# Mutations in a minibinder against the UPF0250 protein H0V34_15105

The target is the UPF0250 protein H0V34_15105 from a Gammaproteobacteria bacterium, possibly a single domain of it.

Target sequence: MTDDVQTESALKFPCDFPIKIVGHAKGHLREKVVEIIGHHVEELPDTAVTSRFSRHGKYESITAVVPASSRRQLDDIYREISACQSVIMAI

Starting minibinder sequence: SLRRRARRLLRAIKDDPSLPAREKRRREAAVVREVFRREGLPPPVFKFSPEMGEEAASFLIDEAMEVLRNQ

Backbone model:
């Protein structure tokens, strides 16, 4: 869900913007997230993407530090990520 | 502080044996959303399902609270 009253008015582009995605580990979440971000940025180095797992491995949290050029680009990324069945939360 | 109070409340919800799991999830999500709101941040959207249990809830909450730490 996109919130039009976001307080991101302080963002200056370009910037390195951290997106956190939490979802089901069993759905190749990391690969899906990297693929989606790649639709919108030219390069996302492997070092920009980190993940960790819940206690029993069922869930994965991914932080992707995205070289974002505009607010519209970020919004498009969030929209596509949120459409994934495996994604539970994006911040 | 707001975050310290929120963590205490979240623990109380988690440890309350009288609450069914669905009610715990609902109350936990409400606490996190209120903290984000008071911090001036867009609240996270939690996609709950009946299959979600304590592991999912704890993980989502911890990850959301970590975002607040980095603000």
């Amino acid at each position: 869900m996109t919130d039009d009253v976001q307080t991101e008015s302080a963002l200056k582009f370009p910037c390195d913007f951290p997106i956190k995605i939490v979802g089901h580990a069993k759905g190749h979440l990391r690969e899906k997230v990297v693929e989606i971000i790649g639709h919108h940025v030219e390069e996302l180095p492997d070092t920009a993407v980190t993940s960790r797992f819940s206690r029993h491995g069922k869930y994965e949290s991914i932080t992707a530090v995205v070289p974002a050029s505009s607010r519209r680009q970020l919004d498009d990324i969030y929209r596509e990520i949120s459409a994934c069945q495996s994604v539970i939360m994006a911040i | 502080s707001l975050r310290r109070r929120a963590r205490r409340l979240l623990r109380a919800i988690k440890d309350d044996p009288s609450l069914p799991a669905r009610e715990k999830r609902r109350r936990e999500a409400a606490v996190v959303r209120e903290v984000f709101r008071r911090e001036g941040l867009p609240p996270p959207v939690f996609k709950f399902s009946p299959e979600m249990g304590e592991e999912a809830a704890s993980f989502l909450i911890d990850e959301a609270m970590e975002v607040l730490r980095n603000q």

Every structure and every effect described here was computed from modelled interfaces; none was measured by experiment.

## Pro44→Ile / Ala56→Phe / Glu63→Leu

The Pro44→Ile/Ala56→Phe/Glu63→Leu variant is built from the starting design. Toward the target, it is predicted to be the weaker binder. In the starting design, the binder's Pro44, in a loop, rests on target Met89 and Ile91, and Ala56, early in the third helix, sits against target Tyr59. Glu63, further along that helix, forms salt bridges with target Lys20 and Arg52 and a hydrogen bond with Ser61. The model of the triple variant is too uncertain to show what replaces these contacts. Leucine cannot pair with the basic residues as glutamate does, which may contribute, but the three mutations cannot be separated here. The starting design is kept.

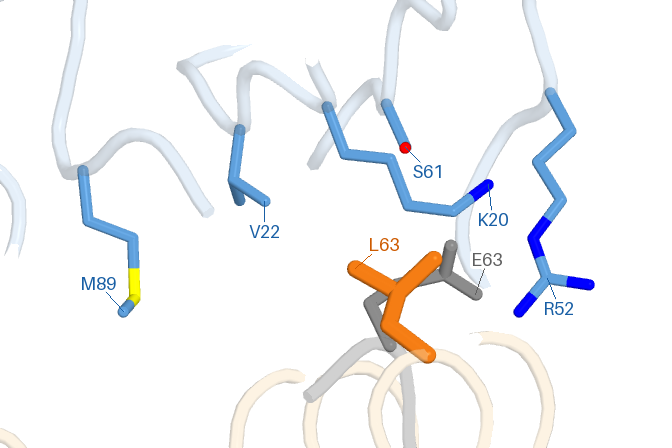
Close-up of Glu63→Leu, with the old side chain in gray, the new one in orange and target residues Lys20, Val22, Arg52, Ser61 and Met89 in blue. Dashes in these pictures mark polar contacts in a single prediction; the text follows the consensus of the predictions, so the two can differ.

## Ala56→Gly

If Ala56→Gly is made alone in the starting design, the binder is predicted to bind the target better. The change removes a methyl group from the third helix, where Ala56 lies against target Tyr59. Gly56 makes only marginal contact with that ring, so the visible change is a small loss. The contacts therefore do not explain the gain; one possibility is that the smaller residue relieves crowding near the tyrosine. The glycine is carried forward, and this variant becomes the best design so far.

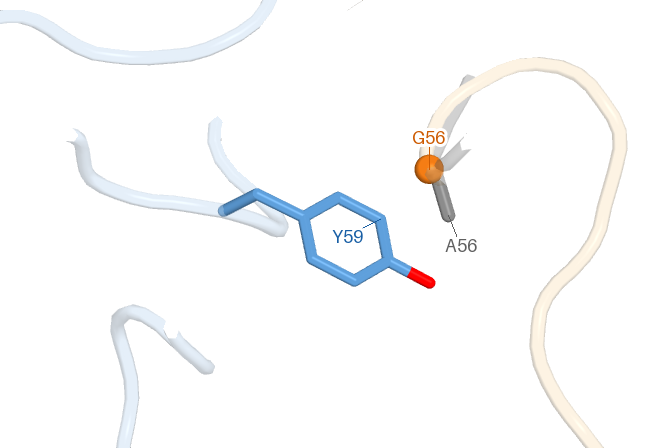
Close-up of Ala56→Gly, with target residue Tyr59.

## Glu63→Tyr

The Glu63→Tyr variant has been scored against the best design so far, and its predicted binding is judged worse. Before the mutation, Glu63 joins target Lys20 and Arg52 through salt bridges, bonds to Ser61 and lies against Val22. Tyr63 still covers Lys20 and Val22 and reaches Met89, but the salt bridges and the hydrogen bond are gone. The binder also shifts in its modelled position: Val45 gains a backbone pairing with target Ala90, while Glu55 loses its contacts with Ser54 and its hydrogen bond to the backbone of His56. The likeliest reason for the decline is that a neutral ring does not replace a negative charge beside two basic residues. Glu63 stays.

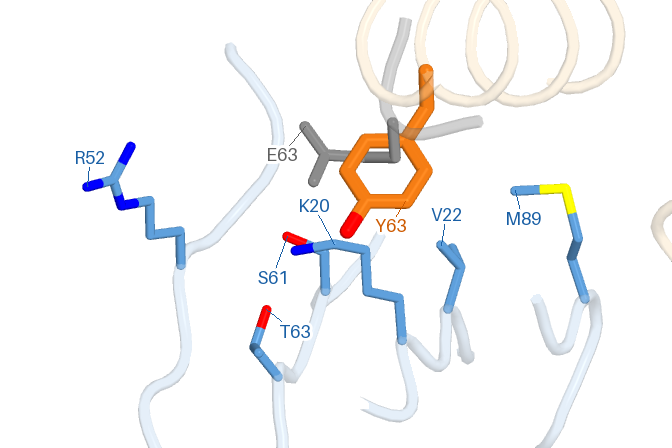
Close-up of Glu63→Tyr, with target residues Lys20, Val22, Arg52, Ser61, Thr63 and Met89.

## Glu66→Leu

The Glu66→Leu variant is built from the best design so far. Toward the target, it is predicted to be neither stronger nor weaker. Glu66 is on the third helix, near target Lys20 and Arg52 but in only marginal contact with them. Leu66 remains loosely near Arg52, and the binder's Phe59 now rests against that arginine as well. Glu66 carries the same charge as Glu63 but forms no salt bridge in the model, which may be why losing it costs so little. The mutation is not carried forward.

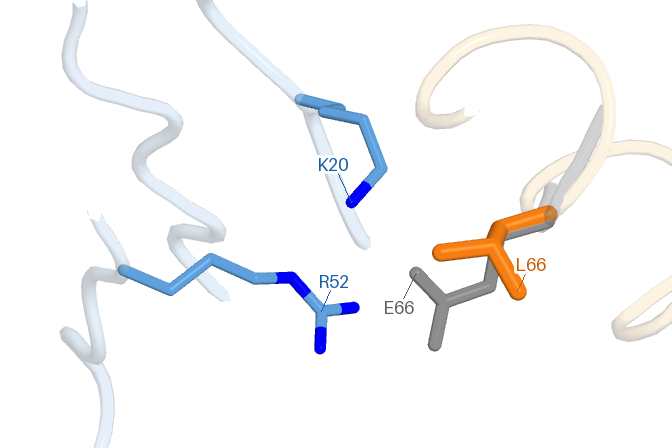
Close-up of Glu66→Leu, with target residues Lys20 and Arg52.

## Glu55→Tyr

If Glu55→Tyr is made in the best design so far, the binder is predicted to bind the target worse. Glu55 opens the contact surface of the third helix. It hydrogen-bonds to target Ser54 and to the backbone of His56, and lies along Ser54, His56, Lys58 and Tyr59. Tyr55 keeps no steady contact with the target. Elsewhere, Val45 pairs with the backbone of target Ala90 and Lys47 touches Val87, but Pro44 leaves Met89 and Phe59 leaves Phe53 and Glu60. The loss probably reflects the missing carboxylate, which served this polar loop of the target. Glu55 is retained.

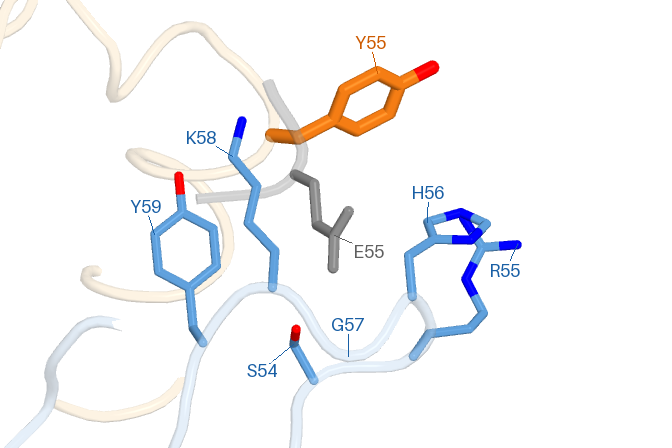
Close-up of Glu55→Tyr, with target residues Ser54, Arg55, His56, Gly57, Lys58 and Tyr59.

## Glu63→Phe

The Glu63→Phe variant has been scored against the best design so far, and its predicted binding is judged worse. Position 63 again exchanges its salt bridges with target Lys20 and Arg52, and its bond to Ser61, for an aromatic ring. Phe63 has broad contact, lying against Lys20, Ile21, Val22, Ser61, Met89 and Ile91. Meanwhile, the binder's Phe36 and Pro44 both lose Ile91, and Lys47 loses its hydrogen bond to the backbone of Val87. As with tyrosine, the extra nonpolar contact apparently does not repay the lost charge pairing. The best design so far is unchanged.

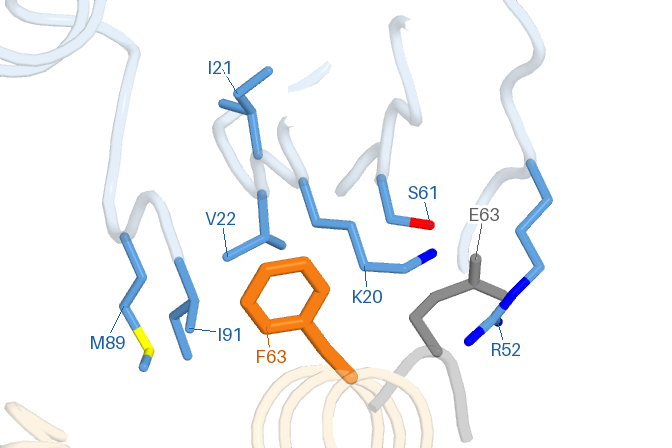
Close-up of Glu63→Phe, with target residues Lys20, Ile21, Val22, Arg52, Ser61, Met89 and Ile91.

## Glu55→Arg

The Glu55→Arg variant is built from the best design so far. Toward the target, it is predicted to be the weaker binder. Where Glu55 engages Ser54, His56, Lys58 and Tyr59, Arg55 keeps only His56, which it touches and hydrogen-bonds. Its positive charge now lies close to the target's own Arg55. Val45 gains its backbone pairing with target Ala90, and Phe59 loses Glu60. Repulsion between like charges is a plausible reason for the poorer result. The glutamate stays.

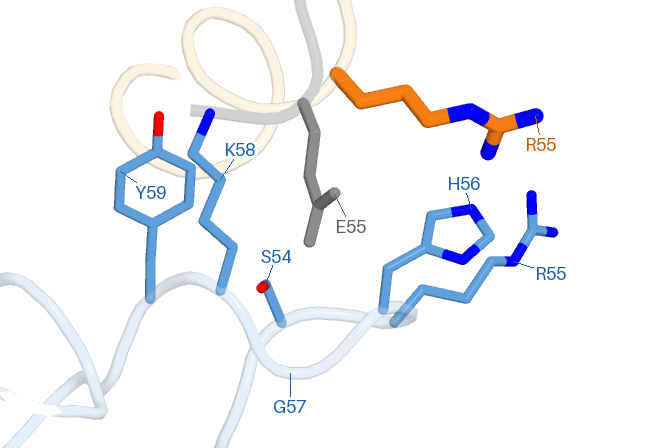
Close-up of Glu55→Arg, with target residues Ser54, Arg55, His56, Gly57, Lys58 and Tyr59.

## Leu60→Ala

If Leu60→Ala is made in the best design so far, the binder is predicted to bind the target far better. Leu60, in the middle of the third helix, lies against target Ile88 and Met89; Ala60 keeps only Met89. Around it, Val45 pairs with the backbone of target Ala90, Phe59 reaches Arg52, and Lys47 touches Ser82 while losing its hydrogen bond to the backbone of Val87. A smaller side chain may let the helix and the neighbouring strand settle more closely on the target, though the contacts alone do not account for so large an effect. Ala60 is carried forward in the new best design so far.

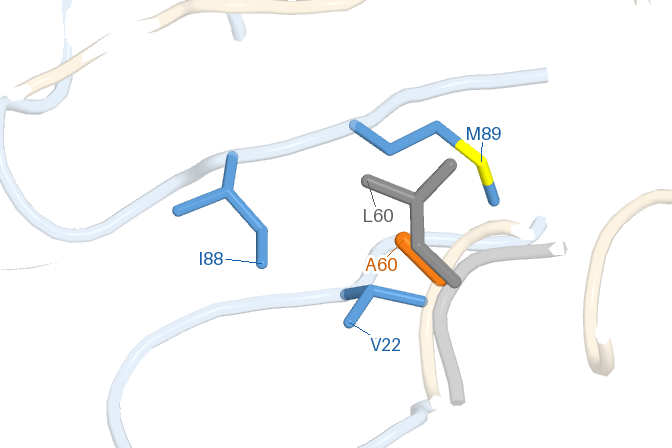
Close-up of Leu60→Ala, with target residues Val22, Ile88 and Met89.

## Lys47→Asn

The Lys47→Asn variant has been scored against the best design so far, and its predicted binding is judged equivalent. Lys47 is in the binder's strand, where its backbone pairs with that of target Ile88 and its side chain hydrogen-bonds to the backbone of Ser82 and Cys84. Asn47 keeps the strand pairing, the bond to Ser82 and the contact with Ile88, but gives up Cys84 and the packing against Ser82 and Val87. Asparagine is shorter but still polar, which may be enough here. Lys47 remains for now.

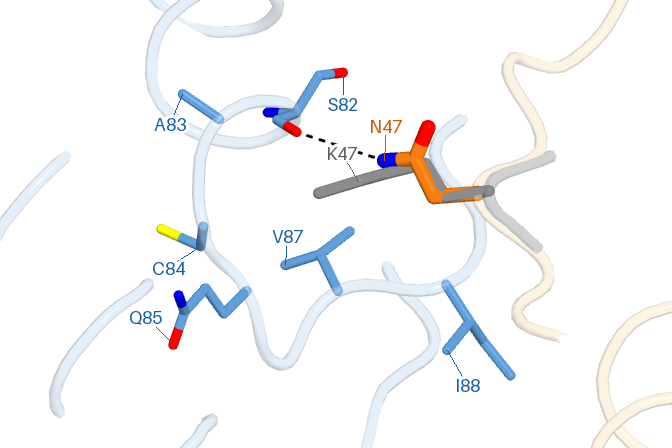
Close-up of Lys47→Asn, with target residues Ser82, Ala83, Cys84, Gln85, Val87 and Ile88.

## Pro44→Asp / Gly53→Tyr / Phe59→Leu

The Pro44→Asp/Gly53→Tyr/Phe59→Leu variant is built from the best design so far. Toward the target, it is predicted to be by far the weaker binder. Pro44 rests on target Met89 and Ile91, and Asp44 has no steady contact. At position 53 the backbone hydrogen bond to target Tyr59 survives the change. Phe59, on the third helix, spans Val22, Arg52, Phe53, Ser54, Tyr59, Glu60 and Ser61; Leu59 no longer reaches Arg52 or Phe53. A charged aspartate suits the nonpolar surface at Met89 and Ile91 poorly, which may be part of the cause, but this step cannot divide the loss among the mutations. None is kept.

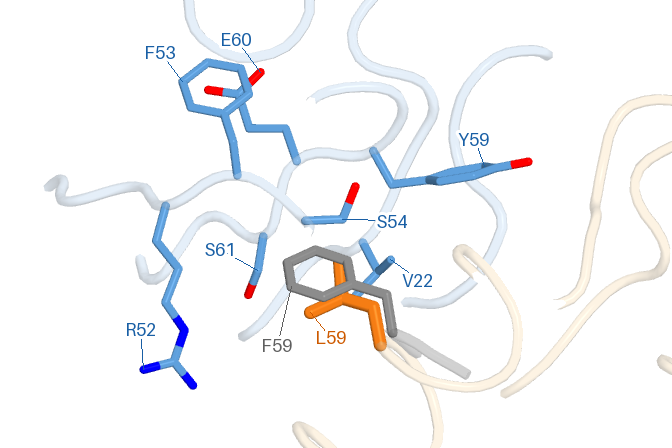
Close-up of Phe59→Leu within the triple variant, with target residues Val22, Arg52, Phe53, Ser54, Tyr59, Glu60 and Ser61.

## Phe59→Leu

If Phe59→Leu is made alone in the best design so far, the binder is predicted to bind the target worse. This isolates one mutation from the previous step, and the same contacts with target Arg52 and Phe53 disappear. Glu63 now also lies against Lys20, while Ala64 loses Met89. Leucine is smaller than phenylalanine and has no ring, so it probably fills this site less completely. The drop is milder than that of the triple variant, which suggests that Pro44→Asp, Gly53→Tyr or both added to the damage there. Phe59 stays.

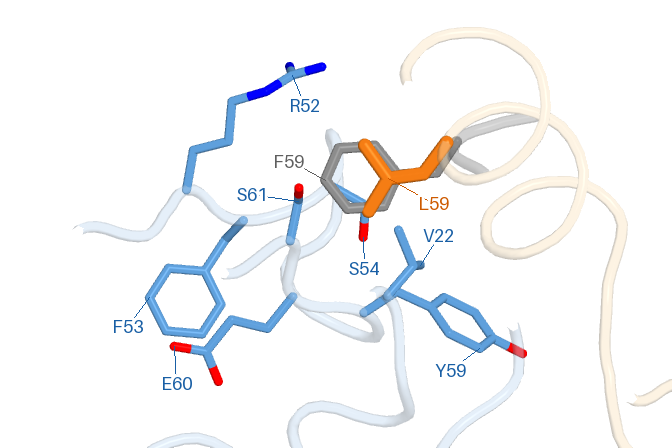
Close-up of Phe59→Leu alone, with target residues Val22, Arg52, Phe53, Ser54, Tyr59, Glu60 and Ser61.

## Val31→Ile / Phe36→Val / Leu68→Phe

The Val31→Ile/Phe36→Val/Leu68→Phe variant has been scored against the best design so far, and its predicted binding is judged better. Positions 31 and 36 are in the second helix and 68 is in the third. Only Phe36 touched the target, at Ile91, and Val36 does not. The gains lie in the loop after the second helix: Gly40 forms a backbone hydrogen bond to target Arg71, and Leu41 rests on Leu11 and Phe17. Against this, Pro44 loses Met89, Lys47 loses Ser82, and Glu55 loses its bond to Ser54. The mutations may act indirectly, by altering how the binder's own helices pack, but their shares are unknown. All three are carried forward.

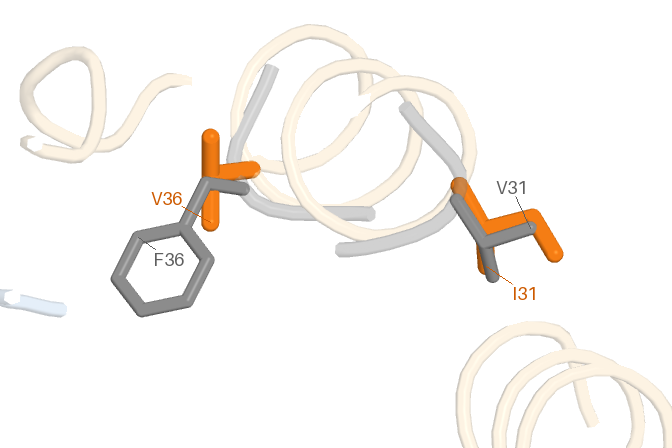
Close-up of Phe36→Val and Val31→Ile, with the old binder laid onto the new pose and no target residue close enough to be drawn.

## Arg25→Phe / Lys47→Asn / Glu51→Asp

The Arg25→Phe/Lys47→Asn/Glu51→Asp variant is built from the best design so far. Toward the target, it is predicted to be the stronger binder. Arg25, in the second helix, had no steady contact, whereas Phe25 lies against target Ile88. Asn47 keeps the backbone pairing with Ile88 and bonds to the backbone of Ser82 and Val87, where Lys47 had used Ser82 and Cys84. Asp51, in a loop, comes only marginally near His24 and Tyr59. Nearby, Ser49 bonds to His24, Val32 meets Ile91 and Glu55 regains Ser54, while Leu41 loses Phe17, Met52 its backbone bond to Tyr59, and Ala64 Met89. The new nonpolar contact of Phe25 is a reasonable partial explanation, though no mutation is isolated. All three are carried forward.

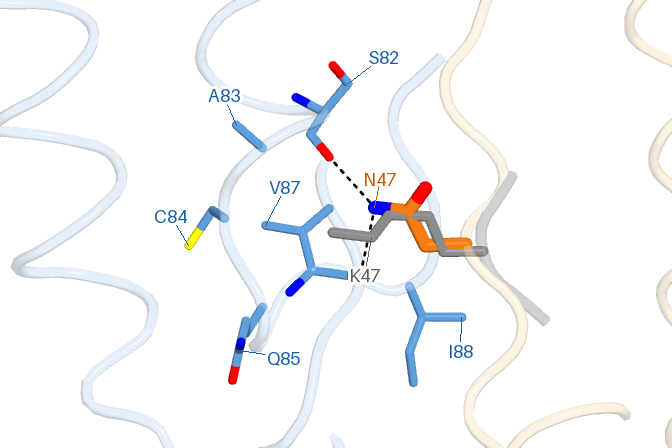
Close-up of Lys47→Asn within this triple variant, with target residues Ser82, Ala83, Cys84, Gln85, Val87 and Ile88.

## Asp51→Glu / Gly56→Ala / Ala64→Pro

If Asp51→Glu/Gly56→Ala/Ala64→Pro is made in the best design so far, the binder is predicted to bind the target far worse. Locally, little seems lost: Ala56 again lies against target Tyr59, Pro64 rests on Met89 and Ile91 where Ala64 only grazed them, and Glu55 gains a salt bridge with Lys58. Glu51, however, has no steady contact, Asn47 loses the backbone of Ser82, Ser49 loses His24, and Met52 leaves Tyr59. Proline within a helix disrupts its regular hydrogen bonding, so Ala64→Pro is a likely contributor, though an unproven one. The best design so far stands.

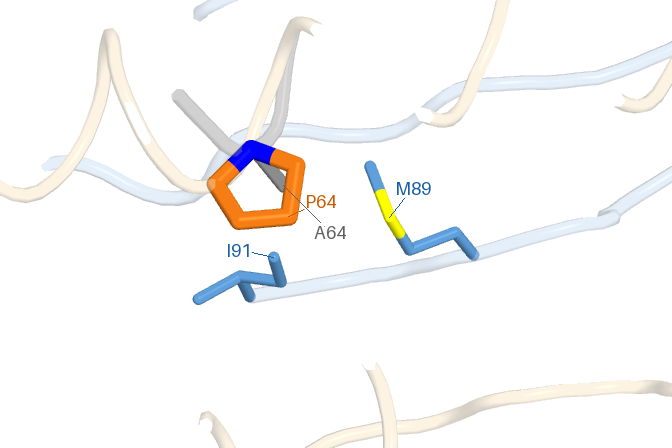
Close-up of Ala64→Pro, with target residues Met89 and Ile91.

## Leu41→Glu / Phe46→Tyr / Asn47→Phe

The Leu41→Glu/Phe46→Tyr/Asn47→Phe variant has been scored against the best design so far, and its predicted binding is judged far worse. Leu41 rests on target Leu11 and bonds through its backbone to Arg71; Glu41 forms a salt bridge with Arg71 instead. Phe46 packs against Met89, which Tyr46 only grazes. Asn47 loses the most, since Phe47 has neither the side-chain bonds to the backbone of Ser82 and Val87 nor the backbone pairing with Ile88. Phe25 and Val32 also lose their target contacts. Phenylalanine cannot form the side-chain hydrogen bonds of asparagine, a probable part of the loss, but the mutations remain entangled. None is kept.

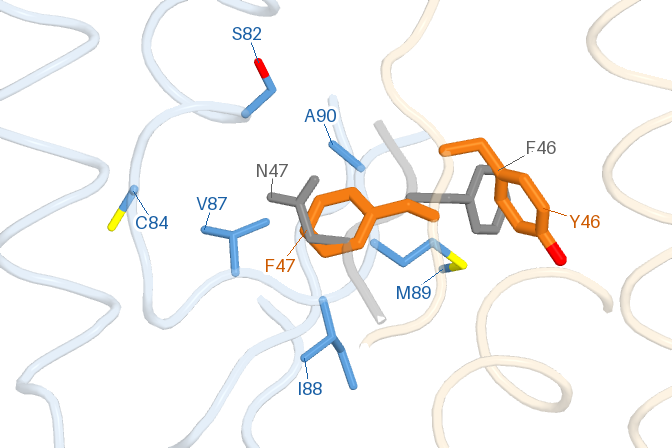
Close-up of Asn47→Phe and Phe46→Tyr, with target residues Ser82, Cys84, Val87, Ile88, Met89 and Ala90.

## Arg37→Gln

The Arg37→Gln variant is built from the best design so far. Toward the target, it is predicted to be neither stronger nor weaker. Position 37 is at the end of the second helix, and neither arginine nor glutamine has a steady contact with the target. With no contact to lose, a neutral result is unsurprising. Arg37 is kept.

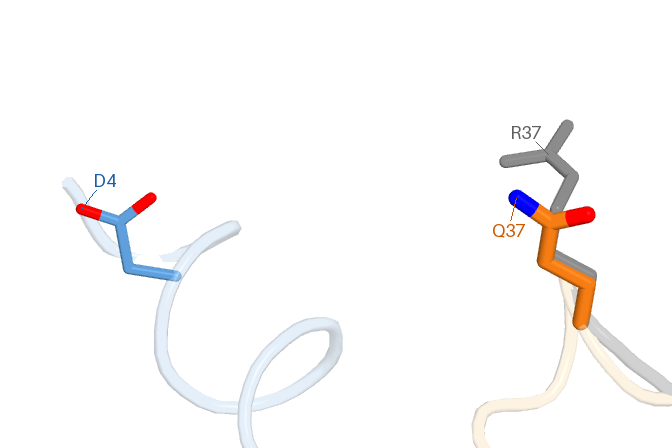
Close-up of Arg37→Gln, with target residue Asp4.

## The final design

The overall best is the variant that introduced Phe25, Asn47 and Asp51, on top of Gly56, Ala60, Ile31, Val36 and Phe68. It is predicted to bind far better than the starting design.

Final minibinder sequence: SLRRRARRLLRAIKDDPSLPAREKFRREAAIVREVVRREGLPPPVFNFSPDMGEEGASFAIDEAMEVFRNQ

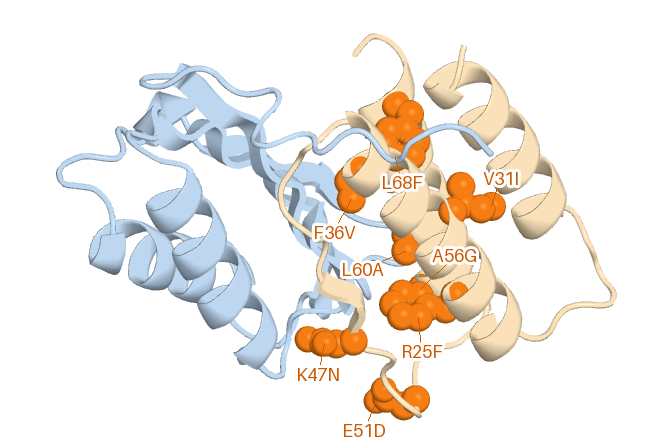
The whole final complex, with the target in pale blue, the binder in pale orange and the side chains that differ from the start shown as orange spheres.

## What this target wants from a binder

The predictions favor a third helix that offers acidic side chains at its ends of contact and a large aromatic between them. Glu63 answers target Lys20, Arg52 and Ser61; tyrosine and phenylalanine there are both predicted to be worse, however much nonpolar surface they cover. Glu55 suits the loop from Ser54 to Lys58, where neither tyrosine nor arginine replaces it. Phe59 fills its site better than leucine.

Bulk is not welcome everywhere on this helix. Alanine is strongly favored over leucine at position 60, and glycine over alanine at position 56. Proline at 64 is best avoided, though it was tried only alongside other mutations.

The binder's strand should keep its backbone pairing with target Ile88 and a polar side chain at position 47. Lysine and asparagine are predicted to be equivalent there, while phenylalanine appeared only in a much weaker combination. Nonpolar residues at 44 and 46 suit Met89 and Ile91, but their replacements were never tested alone. Phe25 and the repacked helix positions 31, 36 and 68 came with gains that cannot be assigned to any one of them. Positions 37 and 66, with little or no contact, appear tolerant of the changes tried.